Designing a nanobody against an Aureimonas carrier domain-containing protein

The starting design is a nanobody (VHH) that rests its framework face and CDR loops against a largely helical surface of the target, a carrier domain-containing protein from an unclassified Aureimonas. All structures and binding effects described here are computed, and none is measured.

Target sequence, possibly one domain of the protein: MSHPQCDVVLAQVLHAVADVLNVPKTEIGIDTRAADLEAWDSFGHVRIVLALEQLFAVELSMAEIEAADSIAGLVSVIEAAGRRAEARPDQ

Starting nanobody: QVQLVETGGGLVQAGGSLRLSCAASGNTLADDDLGWFRQAPGKQRELVAAINKDGKIKYADSVKGRFTISRDNTKGSVYLQMNSLKPEDTAVYYCAAITKLPGYRISVYWGRGTQVTVSS

Backbone model:
């Protein structure tokens, strides 16, 4: 959990969410849930996912998109998708 | 079980107009949030226009004043009227339906996409 790459992923996720939703970064943190923010509506969620997929060069499954209802959830699915993308060539 | 089908794409000269339609097979879209996204080669898929189940509308800044989204809950359809088209509007356009699930989760259904090509 204290891995430096994890801290970078969190920072990038927070920035992307704040930017997509047009909310101050000071109002969100790792524990923020979609239910906490009115701006985090259905299209906001899809826009967040698309932004993160591009930023991290990953593709999230429908189950991951459905499950990621918080900043922490987004970080988790992004990290898992990143591990899938990297594991292919190295075995 | 929702399948979304887009129609109305094609080739048009700059300044022209197209009307995209999207319909669901099976169930009505009346309780879903609906939208149009587009993806140009080498770019991310981006929101173009959205209309939620309550009728609130949003547009990307790049299309405001030129595109109009609407929905017909009786037919279960969503439309995108595209006027004053520019070469930069060239993309595959996707219809999206978003269903809210318990716990503030969402499920997204995409259409197959329809190509819009705007020649200069």
């Amino acid at each position: 959990m204290s891995h430096p790459q994890c801290d970078v992923v969190l920072a990038q996720v927070l920035h992307a969410v704040a930017d997509v939703l047009n909310v101050p970064k000071t109002e969100i943190g790792i524990d923020t849930r979609a239910a906490d923010l009115e701006a985090w509506d259905s299209f906001g969620h899809v826009r967040i996912v698309l932004a993160l997929e591009q930023l991290f060069a990953v593709e999230l499954s429908m189950a991951e998109i459905e499950a990621a209802d918080s900043i922490a959830g987004l970080v988790s699915v992004i990290e898992a998708a990143g591990r899938r993308a990297e594991a292919r060539p190295d075995q | 079980q929702v399948q979304l089908v887009e129609t109305g794409g094609g080739l048009v000269q700059a300044g022209g107009s197209l009307r995209l339609s999207c319909a669901a097979s099976g169930n009505t879209l009346a309780d879903d949030d609906l939208g149009w996204f587009r993806q140009a080669p080498g770019k991310q898929r981006e929101l173009v226009a959205a209309i939620n189940k309550d009728g609130k509308i949003k547009y990307a800044d790049s299309v405001k004043g030129r595109f109009t989204i609407s929905r017909d809950n009786t037919k279960g359809s969503v439309y995108l009227q595209m006027n004053s088209l520019k070469p930069e509007d060239t993309a595959v356009y996707y219809c999206a339906a978003i269903t809210k699930l318990p716990g503030y989760r969402i499920s997204v259904y995409w259409g197959r996409g329809t190509q819009v090509t705007v020649s200069s």

Residues are numbered sequentially along each chain, without an antibody numbering scheme. Binder F37, L47, A50 and I98 gather around target F43, while binder F37, I98, V108 and W110 cover target V46. Binder D33 and S107 form hydrogen bonds to target S42 and E66, respectively, and binder K58 makes a salt bridge with target D41. Each trial is compared with the baseline, the best design so far.

1. Problem: What do D33Y and L34M in CDR1 do alongside L101F in CDR3? Solution: Predicted affinity falls. In the baseline, binder D33 bonds to target S42, L34 grazes target F43, and L101 rests on target E66. The variant cannot be placed reliably, so its contacts are unknown. Losing the aspartate's hydrogen bond is one possible cause, but the edits cannot be separated.

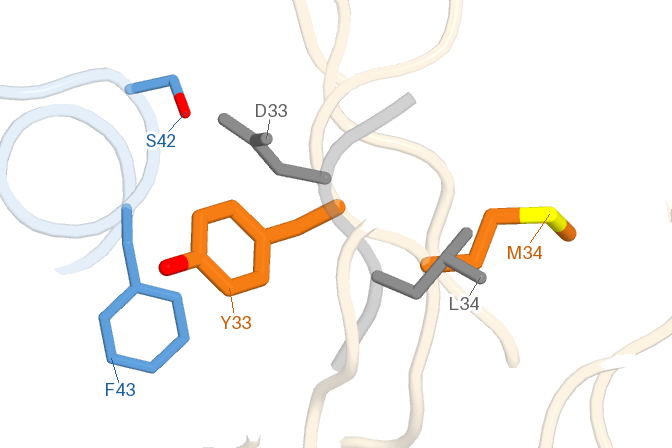
Binder D33Y and L34M near target S42 and F43, with old side chains gray, new ones orange and target residues blue. These views use one predicted model apiece and draw its polar contacts as dashes; the description keeps to bonds found in a majority of the models.

2. Problem: How does the design respond to D33G, I98P and L101Y? Solution: Predicted binding is much weaker. No dependable arrangement emerges. Glycine removes the side chain that bonds to target S42, proline replaces a CDR3 isoleucine lying against target S42, F43 and V46, and tyrosine adds bulk near target E66. Glycine and proline may also disturb the shapes of the loops.

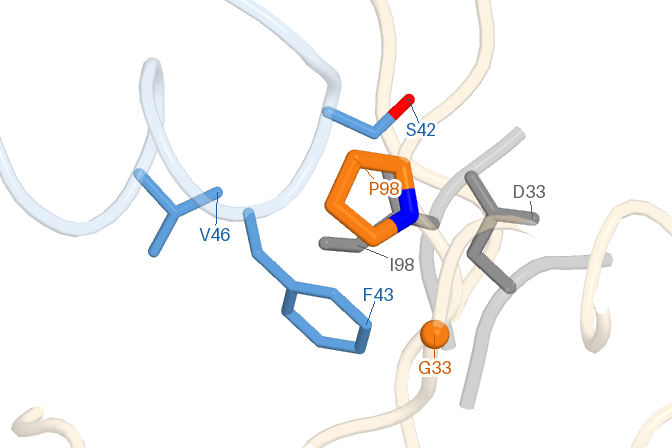
Binder I98P and D33G with target S42, F43 and V46.

3. Problem: What happens with D33V alone? Solution: Predicted affinity falls sharply. The aspartate both touches target F43 and hydrogen-bonds to target S42. Valine could offer a nonpolar surface to the ring, but its side chain cannot make the bond. This suggests that the polar contact matters, although the variant's placement is too uncertain to confirm it.

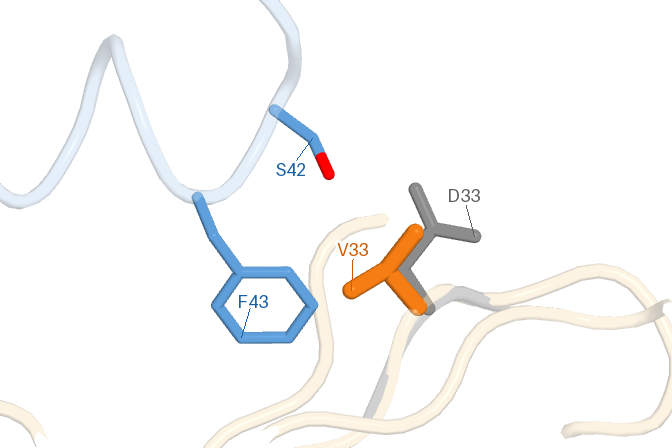
Binder D33V, laid onto the baseline's pose, beside target S42 and F43.

4. Problem: What follows from D32Y in CDR1 and I51L in CDR2? Solution: Predicted affinity is higher, and both edits enter the baseline. Binder position 32 has no steady target contact before or after, and position 51 only brushes target F43 either way. The salt bridge between binder K58 and target D41 disappears, so it seems dispensable. The contacts do not explain the gain.

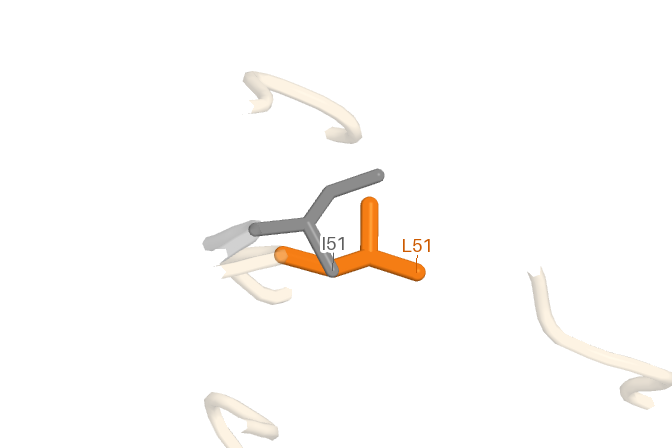
Binder I51L, with no target residue close enough to be drawn.

5. Problem: How do I98W and V108W in CDR3 fare? Solution: The predicted effect is strongly negative. Binder I98 fits against target S42, F43 and V46, and binder V108 against target V46 and I65. With both replaced, the nanobody has no trustworthy position. Two indole rings may be too bulky for the space beside target V46, though either could be responsible.

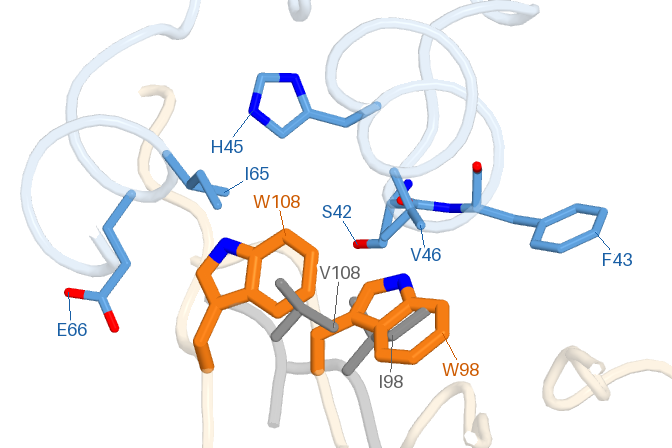
Binder I98W and V108W with target S42, F43, H45, V46, I65 and E66.

6. Problem: What does L101I do in CDR3? Solution: Predicted binding is weaker. Leucine lies against target E66, whereas isoleucine hardly reaches it. The two are equal in size, but isoleucine branches closer to the backbone, so a change in side-chain reach or loop shape is a plausible cause.

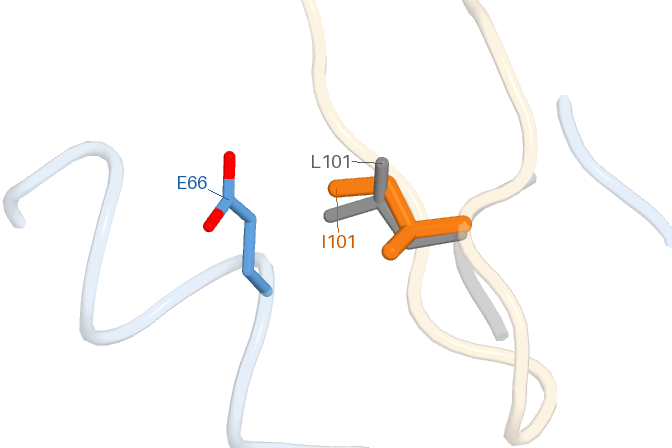
Binder L101I beside target E66.

7. Problem: What is the effect of Y104F, which removes a hydroxyl from CDR3? Solution: Predicted affinity rises, and the edit is carried forward. The tyrosine rests on target A35, while the phenylalanine settles among target A34, W40, D41, H45 and D69. Burying a hydroxyl is costly without a hydrogen-bond partner, so its removal probably lets the ring enter this site. That apparently outweighs the lost contact between binder I98 and target S42.

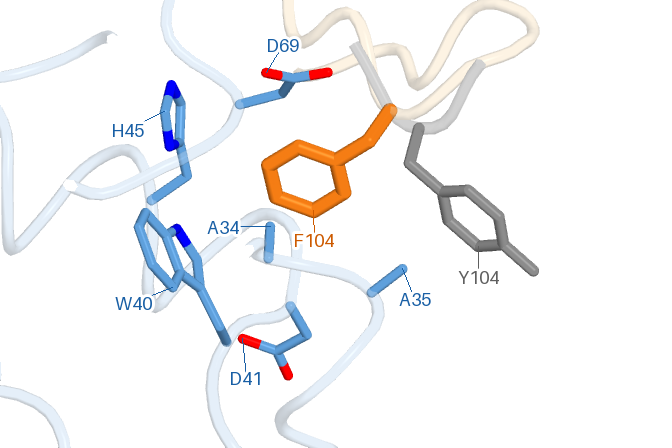
Binder Y104F with target A34, A35, W40, D41, H45 and D69.

8. Problem: What comes of combining G35V in CDR1 with F104K and I106Y in CDR3? Solution: Predicted affinity is far lower. Binder K104 only skims target D69, and V35 lacks the glycine's faint contact with target F43. Binder Y106 keeps target S42 and H45, adds packing on A34 and D41, and hydrogen-bonds to the target backbone at W40 and D41. The nanobody also shifts: its R45 pairs with target E53, but its K58 nears the like-charged target R47, and its I98 and V108 leave target F43 and V46, respectively. The new bonds seem not to repay these losses.

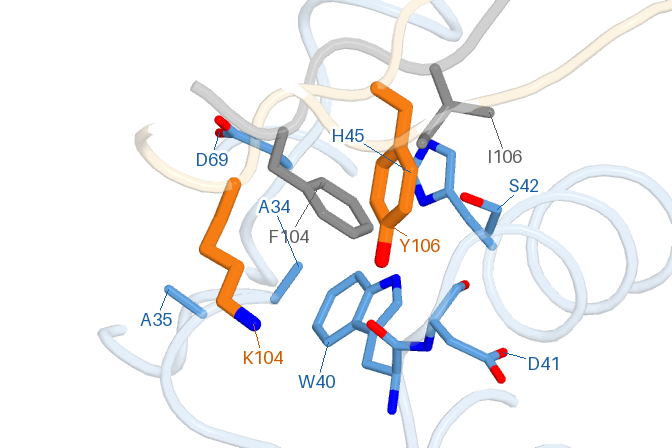
Binder I106Y and F104K with target A34, A35, W40, D41, S42, H45 and D69.

9. Problem: How do N52T in CDR2 and F104G in CDR3 affect the design? Solution: Predicted binding is far weaker. Threonine, like asparagine, makes only glancing contact with target F43. Glycine vacates the site formed by target A34, W40, D41, H45 and D69. Loss of the ring is the likelier cause, even though binder L101 and R105 gain packing on target E66.

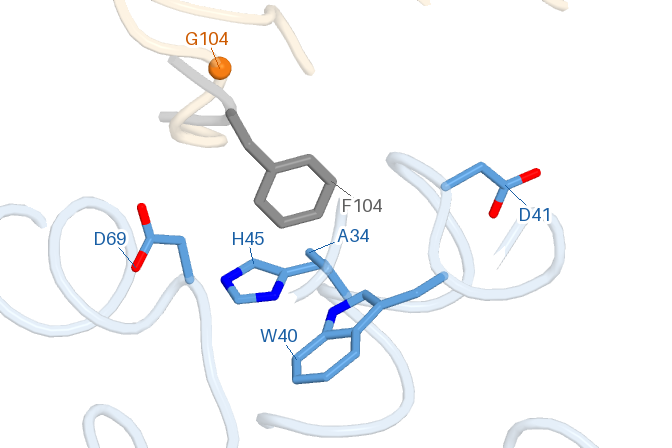
Binder F104G with target A34, W40, D41, H45 and D69.

10. Problem: What happens when F104K is paired with Y109V in CDR3? Solution: Predicted affinity falls steeply. The pair removes two aromatic rings, one from the site beside target W40 and H45, the other from target M62. The new contacts cannot be read with confidence. A charged lysine probably suits the first site poorly, and valine may be too short for the second.

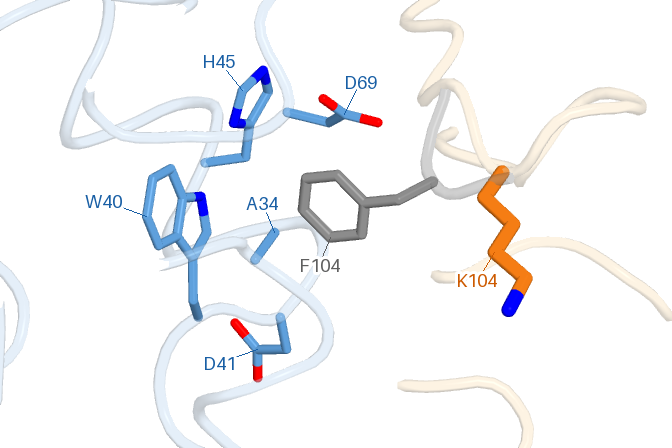
Binder F104K with target A34, W40, D41, H45 and D69.

11. Problem: What do L34A in CDR1 and S107Y in CDR3 do together? Solution: The predicted effect is large and negative. Tyrosine retains the serine's packing and hydrogen bonding with target E66 and adds target M62, although binder F104 loses touch with target D41. Binder position 34 stays at the fringe of target F43. These contacts explain little. Position 34 usually faces into a nanobody's core, so alanine might weaken support for the loops.

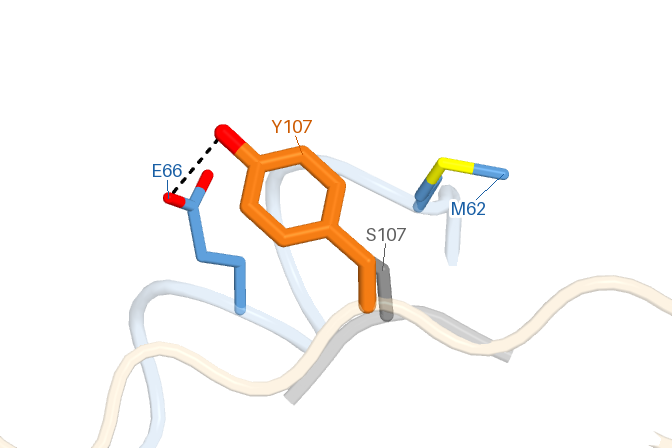
Binder S107Y beside target M62 and E66.

12. Problem: How does the set L34I, R105L and I106A fare? Solution: Predicted affinity is much lower. Leucine cannot reproduce the salt bridge from binder R105 to target E66, and alanine offers less surface than I106 to target S42 and H45. Binder L34 has little contact to lose. The modelled complex is unreliable, so the share of each edit remains open.

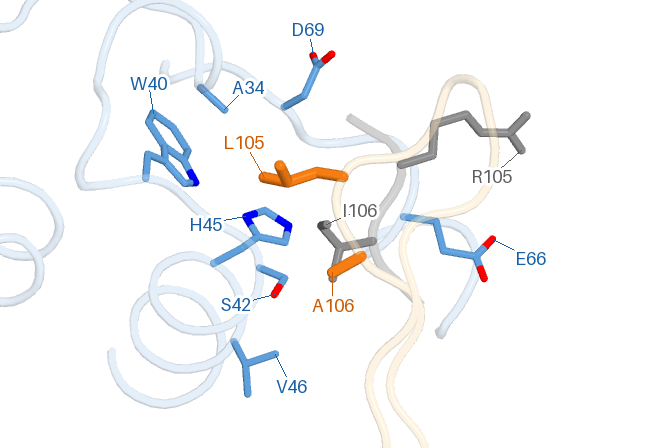
Binder R105L and I106A with target A34, W40, S42, H45, V46, E66 and D69.

13. Problem: What results from N52T, F104G and I106V? Solution: Predicted binding is weaker than the baseline's. Binder G104 merely brushes target A34, T52 stays marginal at target F43, and V106 keeps the isoleucine's contacts with target S42 and H45. The loss is smaller than in trial 9, which lacks only I106V, so valine appears helpful in this setting.

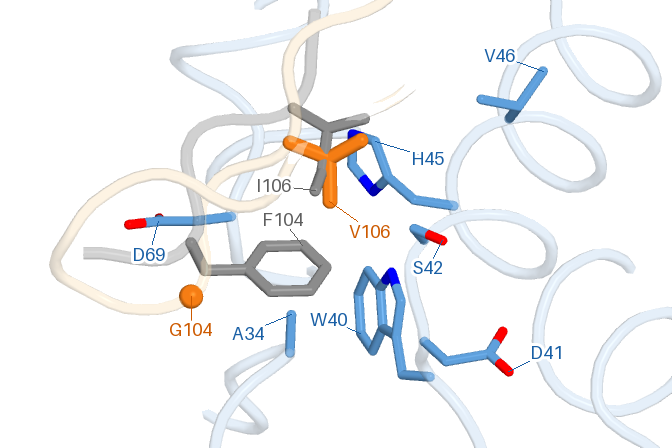
Binder I106V and F104G with target A34, W40, D41, S42, H45, V46 and D69.

14. Problem: What do the arginines of F104R, I106R and S107R bring to CDR3? Solution: Predicted affinity falls a long way. Binder R107 forms a salt bridge with target E66, and R106 keeps target H45 while making a backbone-to-backbone hydrogen bond with target E66. However, binder R104 gives up the ring's packing and approaches the positively charged target R33, and binder Y109 leaves target M62. Repulsion and lost packing plausibly outweigh the new polar contacts.

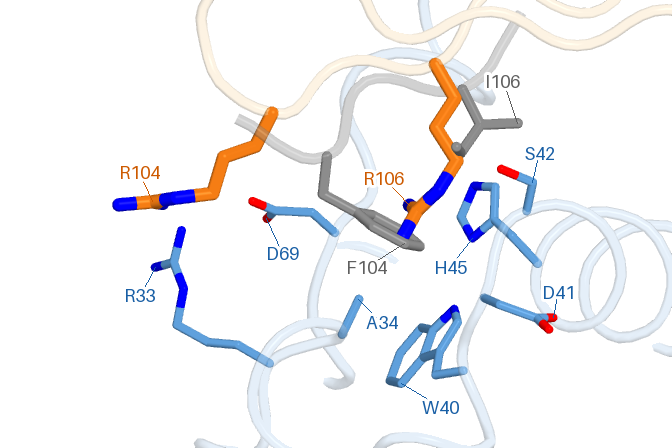
Binder F104R and I106R with target R33, A34, W40, D41, S42, H45 and D69.

15. Problem: What happens with D31G, N52Y and I106V, one edit in each CDR? Solution: Predicted binding is stronger, and all three join the baseline. Where asparagine only grazes target F43, binder Y52 lies against target F43 and D41 and hydrogen-bonds to the latter. Binder V106 keeps target H45 but releases S42, which binder I98 regains. Binder F37 picks up target F43, and S107 picks up target M62, while position 31 has no steady contact either way. Tyrosine's ring and hydroxyl seem well matched to their neighbours, but its contribution is not isolated.

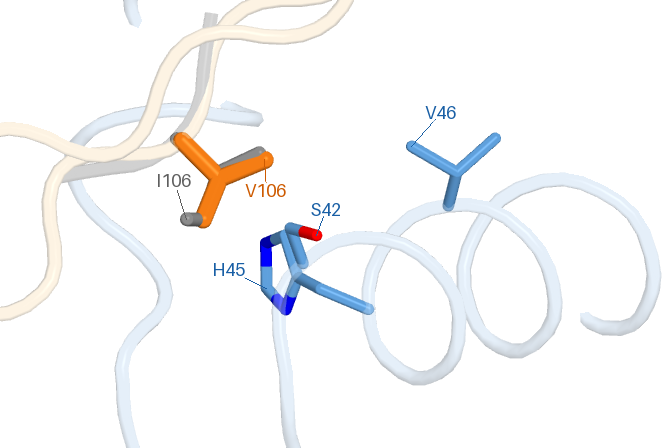
Binder I106V beside target S42, H45 and V46.

16. Problem: How do G35T in CDR1 and I98L in CDR3 change things? Solution: Predicted affinity is far lower. Threonine makes fuller contact with target F43 than glycine does, and leucine keeps target S42, F43 and V46. Elsewhere, binder F37, Q44 and S107 lose target F43, A51 and M62, respectively. Extra bulk or altered branching at the centre may unsettle the surrounding fit.

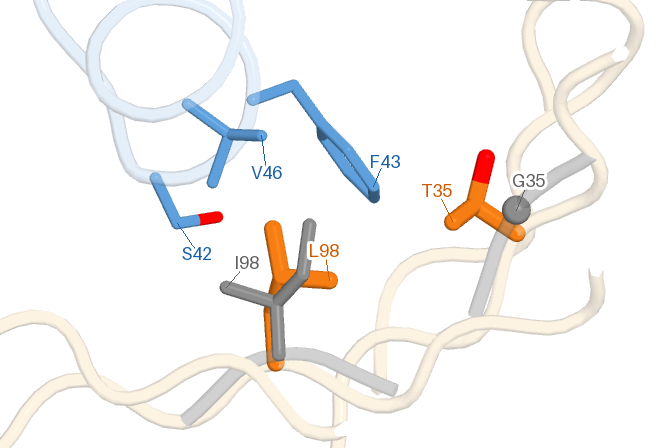
Binder I98L and G35T with target S42, F43 and V46.

17. Problem: What follows from A50V in CDR2 and R105S in CDR3? Solution: The predicted effect is heavily negative. Binder A50 sits directly against target F43, where valine may be crowded, and serine cannot replace the arginine's salt bridge to target E66. With no reliable structure for the variant, both explanations are tentative.

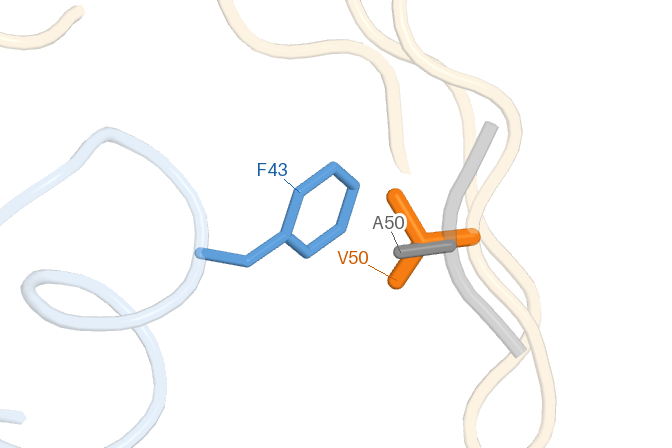
Binder A50V beside target F43.

18. Problem: What does D33Y do on its own? Solution: Predicted affinity is lower. Tyrosine touches target S42 and F43 but loses the aspartate's hydrogen bond to S42. Binder V106 also takes over from I98 in packing on that serine. Together with trial 3, this suggests that the bond is valuable and that packing does not fully replace it.

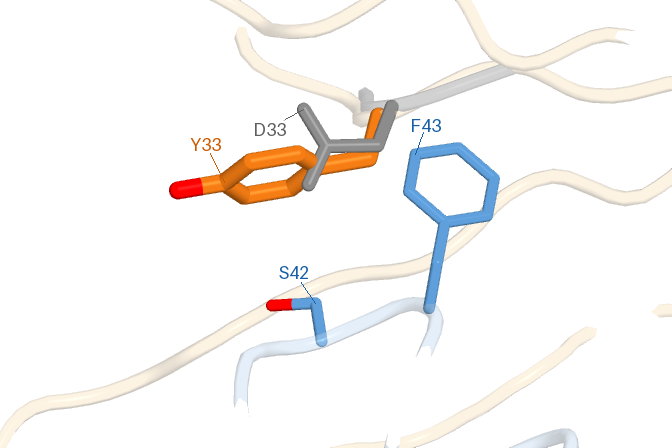
Binder D33Y beside target S42 and F43.

The best design is the one from trial 15, carrying D31G, D32Y, I51L, N52Y, Y104F and I106V. Its predicted affinity is far higher than the starting design's, and its interface is modelled with confidence.

Final nanobody: QVQLVETGGGLVQAGGSLRLSCAASGNTLAGYDLGWFRQAPGKQRELVAALYKDGKIKYADSVKGRFTISRDNTKGSVYLQMNSLKPEDTAVYYCAAITKLPGFRVSVYWGRGTQVTVSS

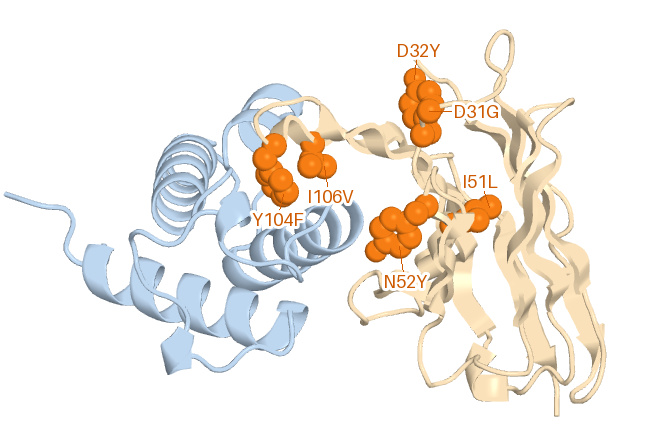
The whole final complex, with the target pale blue, the binder pale orange and the side chains that differ from the start as orange spheres.

The predictions favor a close, mostly nonpolar fit over target F43, V46 and L50, supplied by binder F37, L47, A50, I98, V108 and W110. They also favor phenylalanine at binder position 104, beside target W40 and H45, and aspartate at 33 to hydrogen-bond with target S42. Single edits support both choices. Combined edits point less firmly to tyrosine at binder 52 for target D41 and F43, valine at 106 for target H45, and keeping binder R105, S107 and Y109 against target E66 and M62.

The predictions discourage valine or tyrosine at binder 33 and isoleucine at 101. They also disfavor combinations that put glycine or a positive charge at 104, remove the arginine at 105, replace I98, or enlarge positions 35, 50 or 108. Added hydrogen bonds and salt bridges do not appear to compensate for losing the aromatic and nonpolar packing on this target.